An antibody Fv against a Lokiarchaeota archease

The site on this archease domain-containing protein from Candidatus Lokiarchaeota posed a mixed chemical problem. Aromatic and aliphatic side chains lay beside acidic ones, so a binder had to cover greasy surface without burying carboxylates that lacked a partner. All structures and binding outcomes here were computed, and none was tested by experiment.

Target sequence: MEKNNLFSGYEFLNHPADVWVHAWGKTFEEAIENCVYSLMETMFEGSIIESKITRDIVIEEETKGSLLVAFLSEFLYIFDTDYLIFNHVKIDPIITNSAGKIELHAKCQGEVFDQLKHIPDIEVKAITYSYLEINEEKNRTEIKIVYDI

Starting Fv: VH: EVQLLESGGGVVQPGGSLRLSCAASGFSFLVSTMNWVRQAPGRGLEWVSAIRGISGTTYYADSVKGRFTISRDNSKNTLYLQMNSLRAEDTAVYYCAKTKSQFFGGGFVSWFEYWGQGTLVTVSS VL: DIVMTQSPLSLPVTPGEPASISCRSSQSLLSSGGYNLLDWYLQKPGQSPQLLIYLASNRYSGVPDRFSGSGSGTDFTLKISRVEAEDVGVYYCMQGLQYPRTFGQGTRLEIK

Predicted complex (target, then binder):
Amino acid sequence: MEKNNLFSGYEFLNHPADVWVHAWGKTFEEAIENCVYSLMETMFEGSIIESKITRDIVIEEETKGSLLVAFLSEFLYIFDTDYLIFNHVKIDPIITNSAGKIELHAKCQGEVFDQLKHIPDIEVKAITYSYLEINEEKNRTEIKIVYDI
Amino acid sequence: EVQLLESGGGVVQPGGSLRLSCAASGFSFLVSTMNWVRQAPGRGLEWVSAIRGISGTTYYADSVKGRFTISRDNSKNTLYLQMNSLRAEDTAVYYCAKTKSQFFGGGFVSWFEYWGQGTLVTVSS
Amino acid sequence: DIVMTQSPLSLPVTPGEPASISCRSSQSLLSSGGYNLLDWYLQKPGQSPQLLIYLASNRYSGVPDRFSGSGSGTDFTLKISRVEAEDVGVYYCMQGLQYPRTFGQGTRLEIK
């Protein structure tokens, strides 16, 4: 199965100081999954990450923009606190809950970071709202987002 | 449009030094792993060195370790290869190559997506 | 280091006929993610190398569909269904599994 093609993938855009990402998918959920993969590439390029641990993530926010930033930020937090890194992310269809907020449920797979196996690359300080774009079409969603380094 | 333009090749005596440059445009140089690959006249391709984006982690073939230094200037989108203690067997066309990386479940995959035109280094007495 | 061995090293072909190039690695190139980290490059006369096939079987953008790659683990094949004059050059396989990156010796395809 191809991960990076016309219908699903990510690429890095040219930015002088920070990491600028363009991610796309058939759905908003798939485009977000590709943002996670771009974040893992940013932080751990060249590392083999195995599926030894499953972690569930639930995020609730007011807007799709804040949901995206909060969800990606969770991966930074989990790495800082639990040293977990991920090779697979599956997002269930995003729903609006009874409180009127947007709710994201994800099942993530990965393992504990091991400095003998994994090679850290770029420290990501924050997921930002800078140049944030979310463009949703019938069978295609595109996201542009900046990771502060 | 992606461009990789090597320069700095020339003729040098054994034991001499030479510095190669590769000017890059049309892609995110900052996050891209860059490579030098060489080809001796009439011979096959040999990977020489790589340098990761911002981290600057470097890798070298055993044949050049300790003599060659790869570096980059991200503000100028330029890759360098400092070649010291040159030997006759270092005679080759030197290519700059951009790695394309992709994250797939289970890890990263990568290949050389774009190549420059090469610059010739001749080491002769 | 992973040793890459190509055969044949010289491949004269009549135009319009098929061609097949073999690449064998000294260890498996199958990643934990289920991808074979084997790429094919073509160097046409007087030119720099260009990517043809990545991850064993995926044609790069703009590569004609007469080119196909197959194989897994240690044994890989590049096929050209109908050789054309523009296909002349040297074909290299390369492994992307580990550093140092290593190439096969090259297969020179010529029109006879």

Numbering is sequential along each chain, with no antibody scheme applied. Residues marked heavy or light belong to the Fv, and all others to the target. At the start, heavy CDR-H1 lay against Phe12 and Val19, CDR-H2 met Glu45, Asp121 and Ile122, and CDR-H3 set two phenylalanines against the helix around Met40. Each mutant was made from, and compared with, the best design so far, called the template.

The first mutant changed heavy threonine 33 to lysine and heavy glycine 106 to phenylalanine, and computed binding went down. Heavy Thr33 had donated or accepted a hydrogen bond at Glu45, while heavy Gly106 had only grazed Ile48, Ile49 and Asn87. The mutant could not be placed reliably, so its contacts were unknown. Either larger side chain may have lacked room.

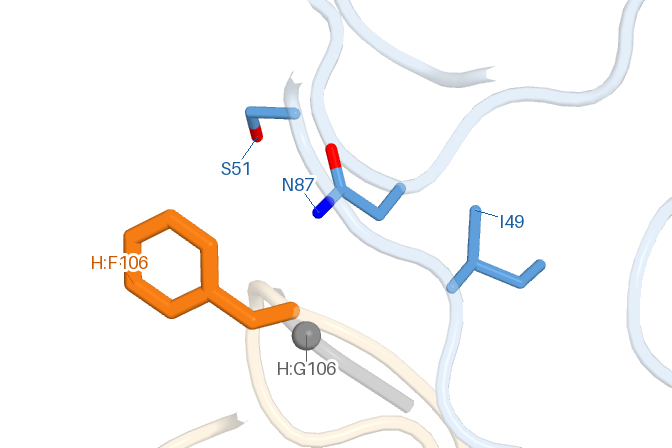
Heavy glycine 106 to phenylalanine near target Ile49, Ser51 and Asn87, with the old side chain gray, the new one orange and target residues blue. Here and below, any dashes link polar atoms that lie close in one sampled model; a bond that most other predictions lack is treated as absent in the text.

With heavy serine 55 to proline and heavy phenylalanine 108 to leucine, the Fv was predicted to bind more weakly. Heavy Ser55 had hydrogen-bonded to Asp121, and heavy Phe108 had covered Met40, Glu41 and the stretch from Phe44 to Ser47. No dependable pose emerged. Proline has no hydroxyl and leucine offers less surface than a ring, so either could have been responsible.

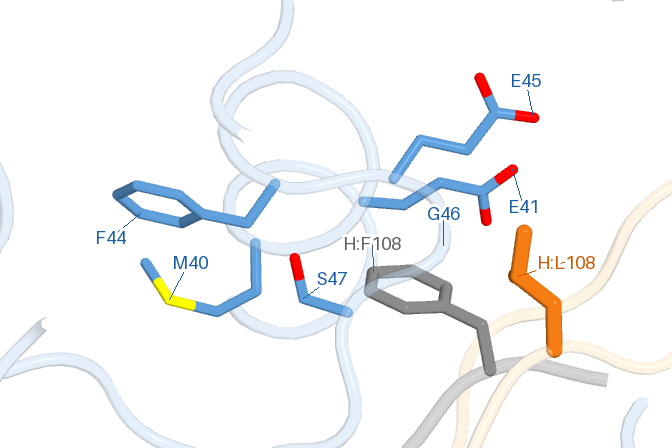
Heavy phenylalanine 108 to leucine beside target Met40, Glu41 and Phe44 to Ser47.

Heavy valine 31 to leucine, paired with light tyrosine 35 to phenylalanine, was predicted to weaken binding. Heavy Val31 had nestled against Phe12 and Val19, whereas light Tyr35 had merely brushed Met1. The mutant's placement was uncertain, and the old contacts did not settle why such conservative replacements fared poorly.

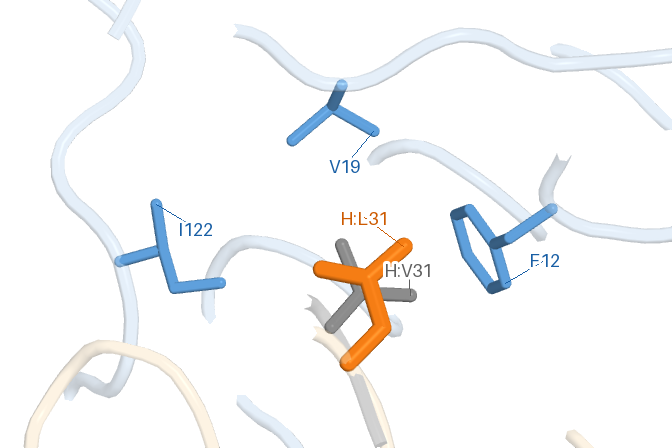
Heavy valine 31 to leucine near target Phe12, Val19 and Ile122.

On changing heavy arginine 52 to lysine and heavy glycine 105 to proline, predicted affinity rose. The lysine kept the hydrogen bond to the Glu45 backbone and the contact with Asp121, although arginine's salt bridges to both were lost. The proline reached His88, where glycine had made no lasting contact. Heavy Ser101 also gained Glu41, and heavy Phe108 formed a main-chain hydrogen bond with Ser47. Proline may have steadied the loop, but neither replacement was tried alone. This mutant became the template.

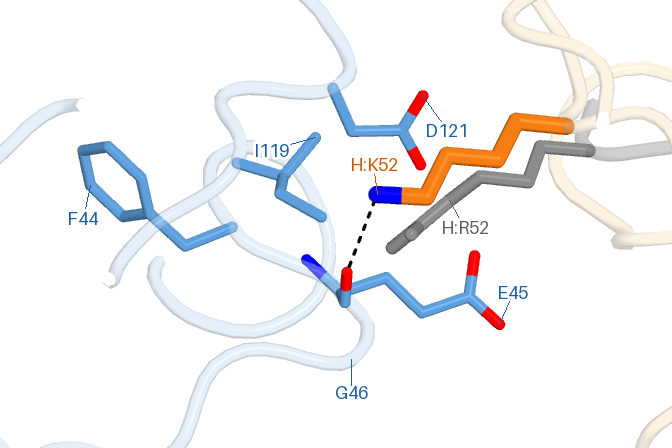
Heavy arginine 52 to lysine among target Glu45, Ile119 and Asp121.

Heavy serine 101 to glycine together with heavy phenylalanine 108 to leucine sent computed binding sharply down. The serine had touched Glu41 and hydrogen-bonded to Glu45, and the ring had rested on Met40, Glu41 and Phe44. No trustworthy pose was found. Both mutants carrying heavy Leu108 had now lost ground, suggesting that the ring mattered, though each had a second replacement.

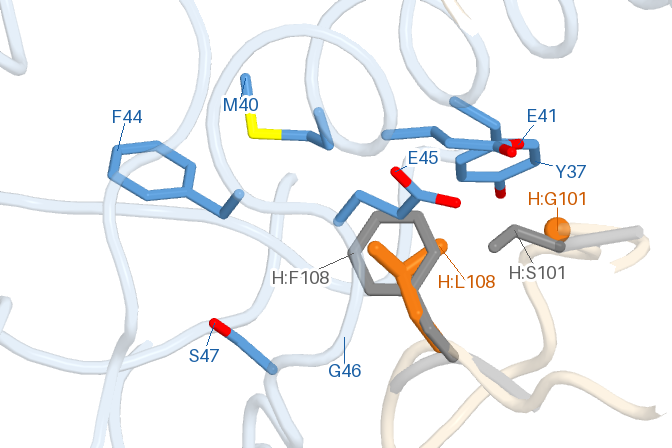
Heavy phenylalanine 108 to leucine and serine 101 to glycine near target Met40, Glu41, Phe44 and Glu45.

Changing heavy glycine 53 to valine and heavy proline 105 to glycine left predicted affinity about level. The valine leaned on Asp121 and Ile122, and its backbone hydrogen-bonded to Asp121, which glycine had scarcely reached. Meanwhile the His88 contact disappeared, heavy Phe103 left Met40 and heavy Phe108 left Phe44. Gains in one loop may have offset losses in the other, and the template was kept.

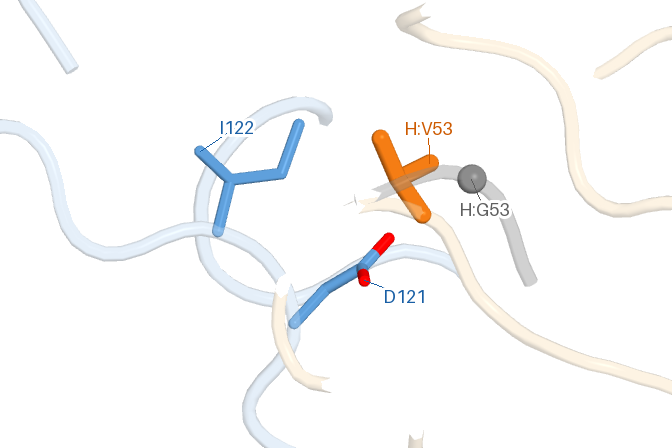
Heavy glycine 53 to valine beside target Asp121 and Ile122.

Heavy serine 28 to alanine with heavy isoleucine 54 to lysine was predicted to strengthen binding. Alanine preserved the contact with Phe12, and lysine stayed on Ile122 while giving up Ile149. Heavy Leu30 took over Ile149, heavy Val31 reached Ile122, and the heavy Ser55 backbone bonded to Asp121. A positive charge may suit this acidic neighbourhood, but the lysine showed no salt bridge, so closer fitting of its neighbours was an equally plausible cause. Both replacements were carried forward.

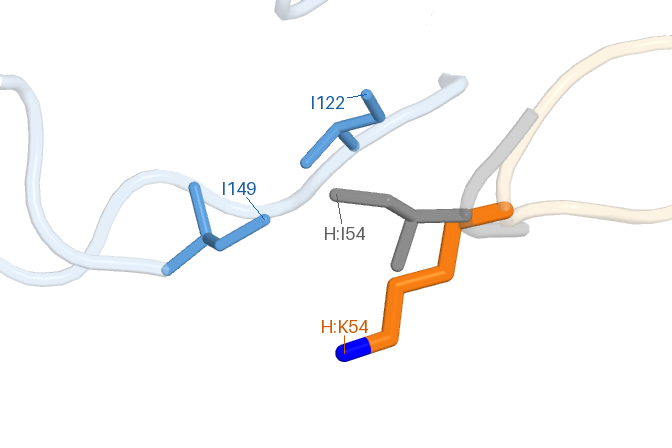
Heavy isoleucine 54 to lysine near target Ile122 and Ile149.

After heavy glutamine 102 to histidine and heavy phenylalanine 104 to proline, computed binding went up. The pose shifted: the glutamine had hydrogen-bonded to Asn4 and the Met1 backbone, whereas the histidine lay against Phe7, Ser8 and Tyr10 and bonded to the Ser8 backbone. Heavy position 104 traded Lys3 for Phe7, which heavy Val109 and light Tyr54 also engaged. Heavy Phe103 gained Ile49, although heavy Phe108 lost Met40. Enclosing the hydrophobic Phe7 ring with both chains probably explained the gain, and the pair entered the template.

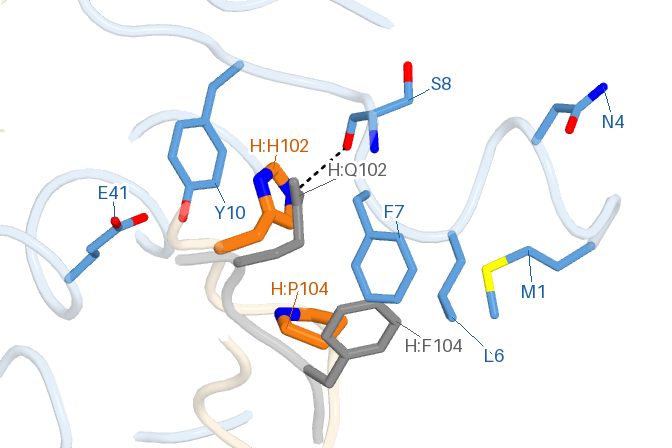
Heavy glutamine 102 to histidine and phenylalanine 104 to proline near target Asn4, Phe7, Ser8 and Tyr10.

Heavy phenylalanine 27 to glycine and light asparagine 58 to valine made predicted affinity fall steeply. Neither position had much direct contact: heavy 27 skimmed Asn14 before and after, and light 58 went from brushing Phe7 to brushing Met1. Yet heavy His102 lost its bond to Ser8, and heavy Val109 and light Tyr54 came off Phe7. The damage was probably indirect, perhaps because a phenylalanine at heavy 27 often supports the fold of CDR-H1.

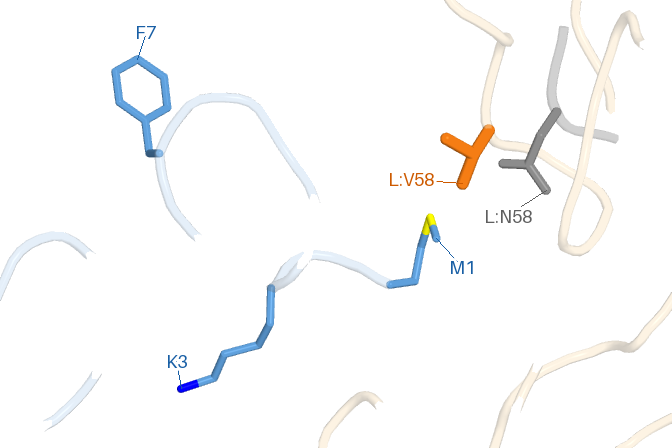
Light asparagine 58 to valine near target Met1, Lys3 and Phe7.

The mutant with heavy threonine 33 to valine and light tyrosine 54 to phenylalanine was predicted to bind more tightly. Each replacement removed a hydroxyl while keeping roughly the same shape. The valine sat against Glu45 instead of hydrogen-bonding to it, and heavy Lys52 formed a salt bridge with that glutamate. The light framework ring remained on Phe7. Losing the threonine's bond may have freed the carboxylate for the lysine, though the two effects were not separated. This became the template.

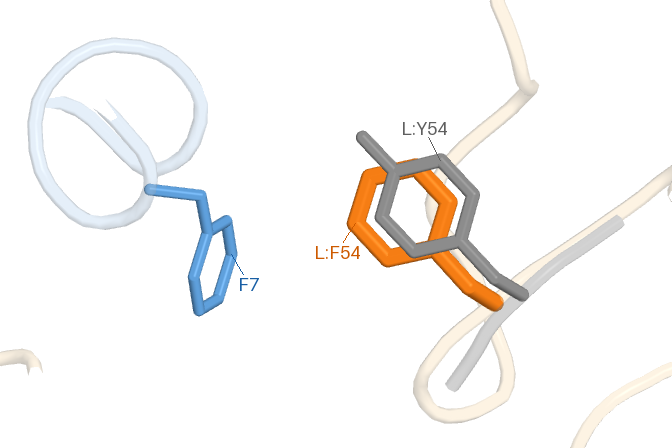
Light tyrosine 54 to phenylalanine beside target Phe7.

Heavy glycine 107 to aspartate, on its own, was predicted to weaken binding greatly. The glycine had been only marginally near Asn87, and the aspartate found no stable partner. The salt bridge from heavy Lys52 to Glu45 broke, and heavy His102 lost Tyr10 and its bond to Ser8. The loop may have needed glycine's backbone freedom, or the added charge may have been unwelcome near an acidic surface.

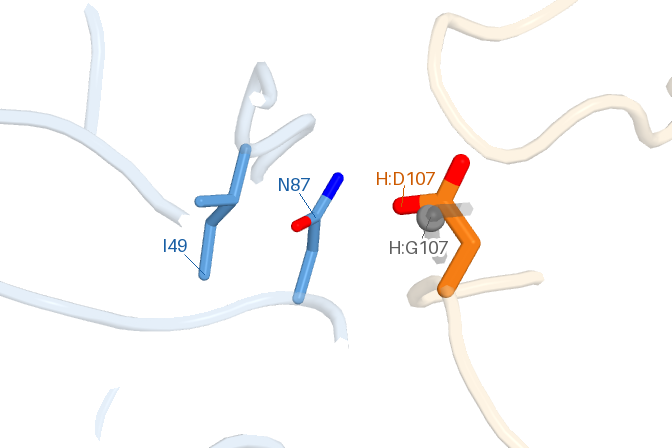
Heavy glycine 107 to aspartate near target Ile49 and Asn87.

With the single replacement light leucine 55 to valine, predicted affinity rose. Both side chains touched Phe7, but heavy Phe103 now met Phe44 and left Tyr37 and Asn87. The shorter side chain may have let the Fv settle differently, although the contacts did not show clearly why that helped. The valine was retained.

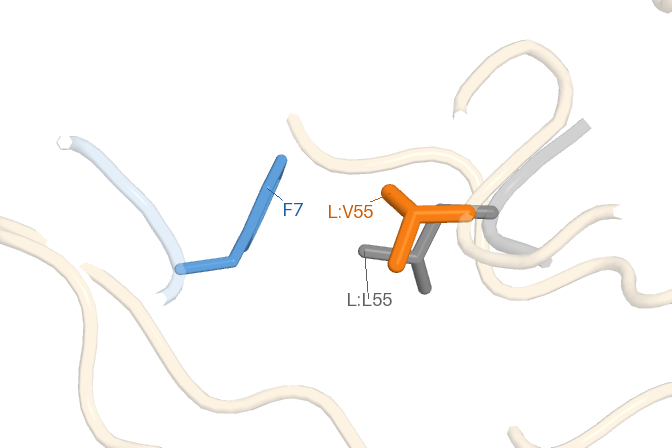
Light leucine 55 to valine beside target Phe7.

For heavy histidine 102 to glycine plus heavy phenylalanine 103 to serine, computed binding went far down. The histidine had covered Phe7, Ser8 and Tyr10, and the phenylalanine had lain among Met40, Glu41, Phe44 and Ile49. The mutant had no credible pose, consistent with stripping two central rings from the interface. The template stood.

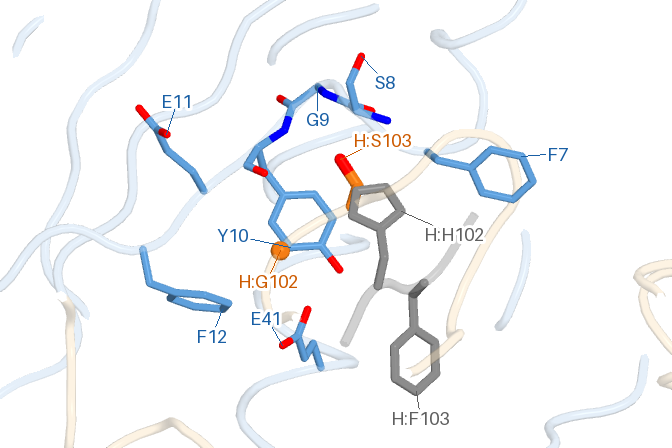
Heavy phenylalanine 103 to serine and histidine 102 to glycine, laid onto the earlier design's pose, near target Phe7, Ser8, Tyr10 and Glu41.

Heavy phenylalanine 103 to glycine with heavy proline 104 to tryptophan was predicted to bind much more weakly. The glycine kept the backbone hydrogen bond to Tyr10 but none of the ring's packing, and the tryptophan left Phe7 and only grazed Asn87. Heavy Phe108 picked up Met40 and Glu41, but heavy His102 lost Phe7 and Ser8, and heavy Val109 lost Phe7. A ring one position along evidently made no substitute, and the mutant was dropped.

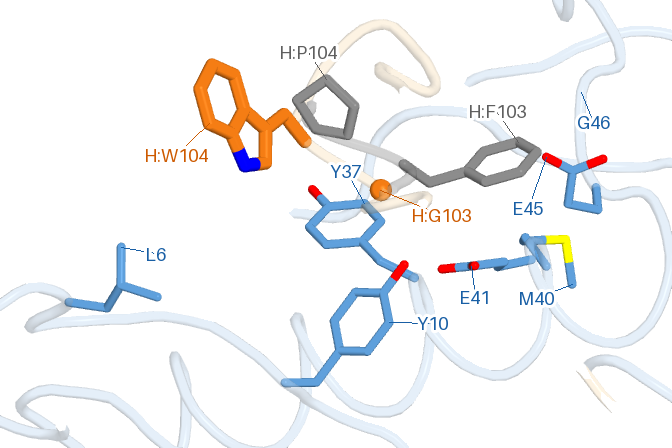
Heavy phenylalanine 103 to glycine and proline 104 to tryptophan near target Tyr10, Tyr37, Met40 and Glu41.

The best design overall was the template that acquired light Val55. It also carried light Phe54 and heavy Ala28, Val33, Lys52, Lys54, His102, Pro104 and Pro105. It was predicted to bind far more tightly than the starting Fv, with a confidently modelled interface.

Final Fv: VH: EVQLLESGGGVVQPGGSLRLSCAASGFAFLVSVMNWVRQAPGRGLEWVSAIKGKSGTTYYADSVKGRFTISRDNSKNTLYLQMNSLRAEDTAVYYCAKTKSHFPPGGFVSWFEYWGQGTLVTVSS VL: DIVMTQSPLSLPVTPGEPASISCRSSQSLLSSGGYNLLDWYLQKPGQSPQLLIFVASNRYSGVPDRFSGSGSGTDFTLKISRVEAEDVGVYYCMQGLQYPRTFGQGTRLEIK

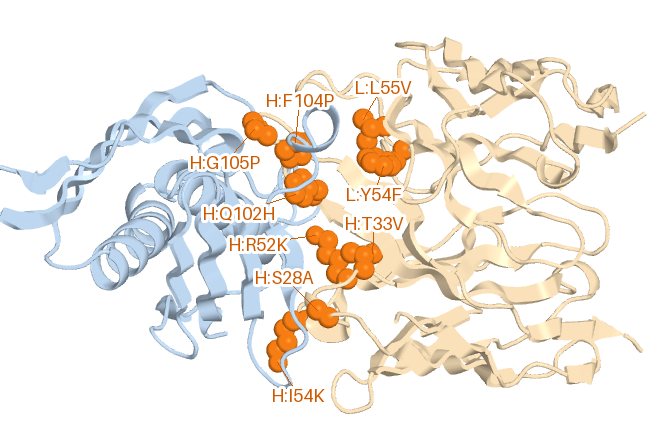
The whole final complex, with the target pale blue, the Fv pale orange and side chains that differ from the start as orange spheres.

The predictions favored a binder that enclosed target Phe7 with rings and compact hydrophobic groups: heavy His102, Pro104 and Val109, and light Tyr35, Phe54 and Val55, with light Asn58 alongside. They favored phenylalanine at heavy 103 against Met40, Phe44 and Ile49, another at heavy 108 over Glu45 and Gly46, and small nonpolar side chains at heavy 28 and 31 against Phe12. The acidic pair Glu45 and Asp121 was best served by heavy Lys52 and the hydroxyls of heavy Ser101 and Ser55, with heavy Val33 beside Glu45. Aspartate at heavy 107 was clearly disfavored. On the weaker evidence of paired replacements, so were removing the rings at heavy 27, 102, 103 or 108 and adding bulk at heavy 31, 33, 104 or 106.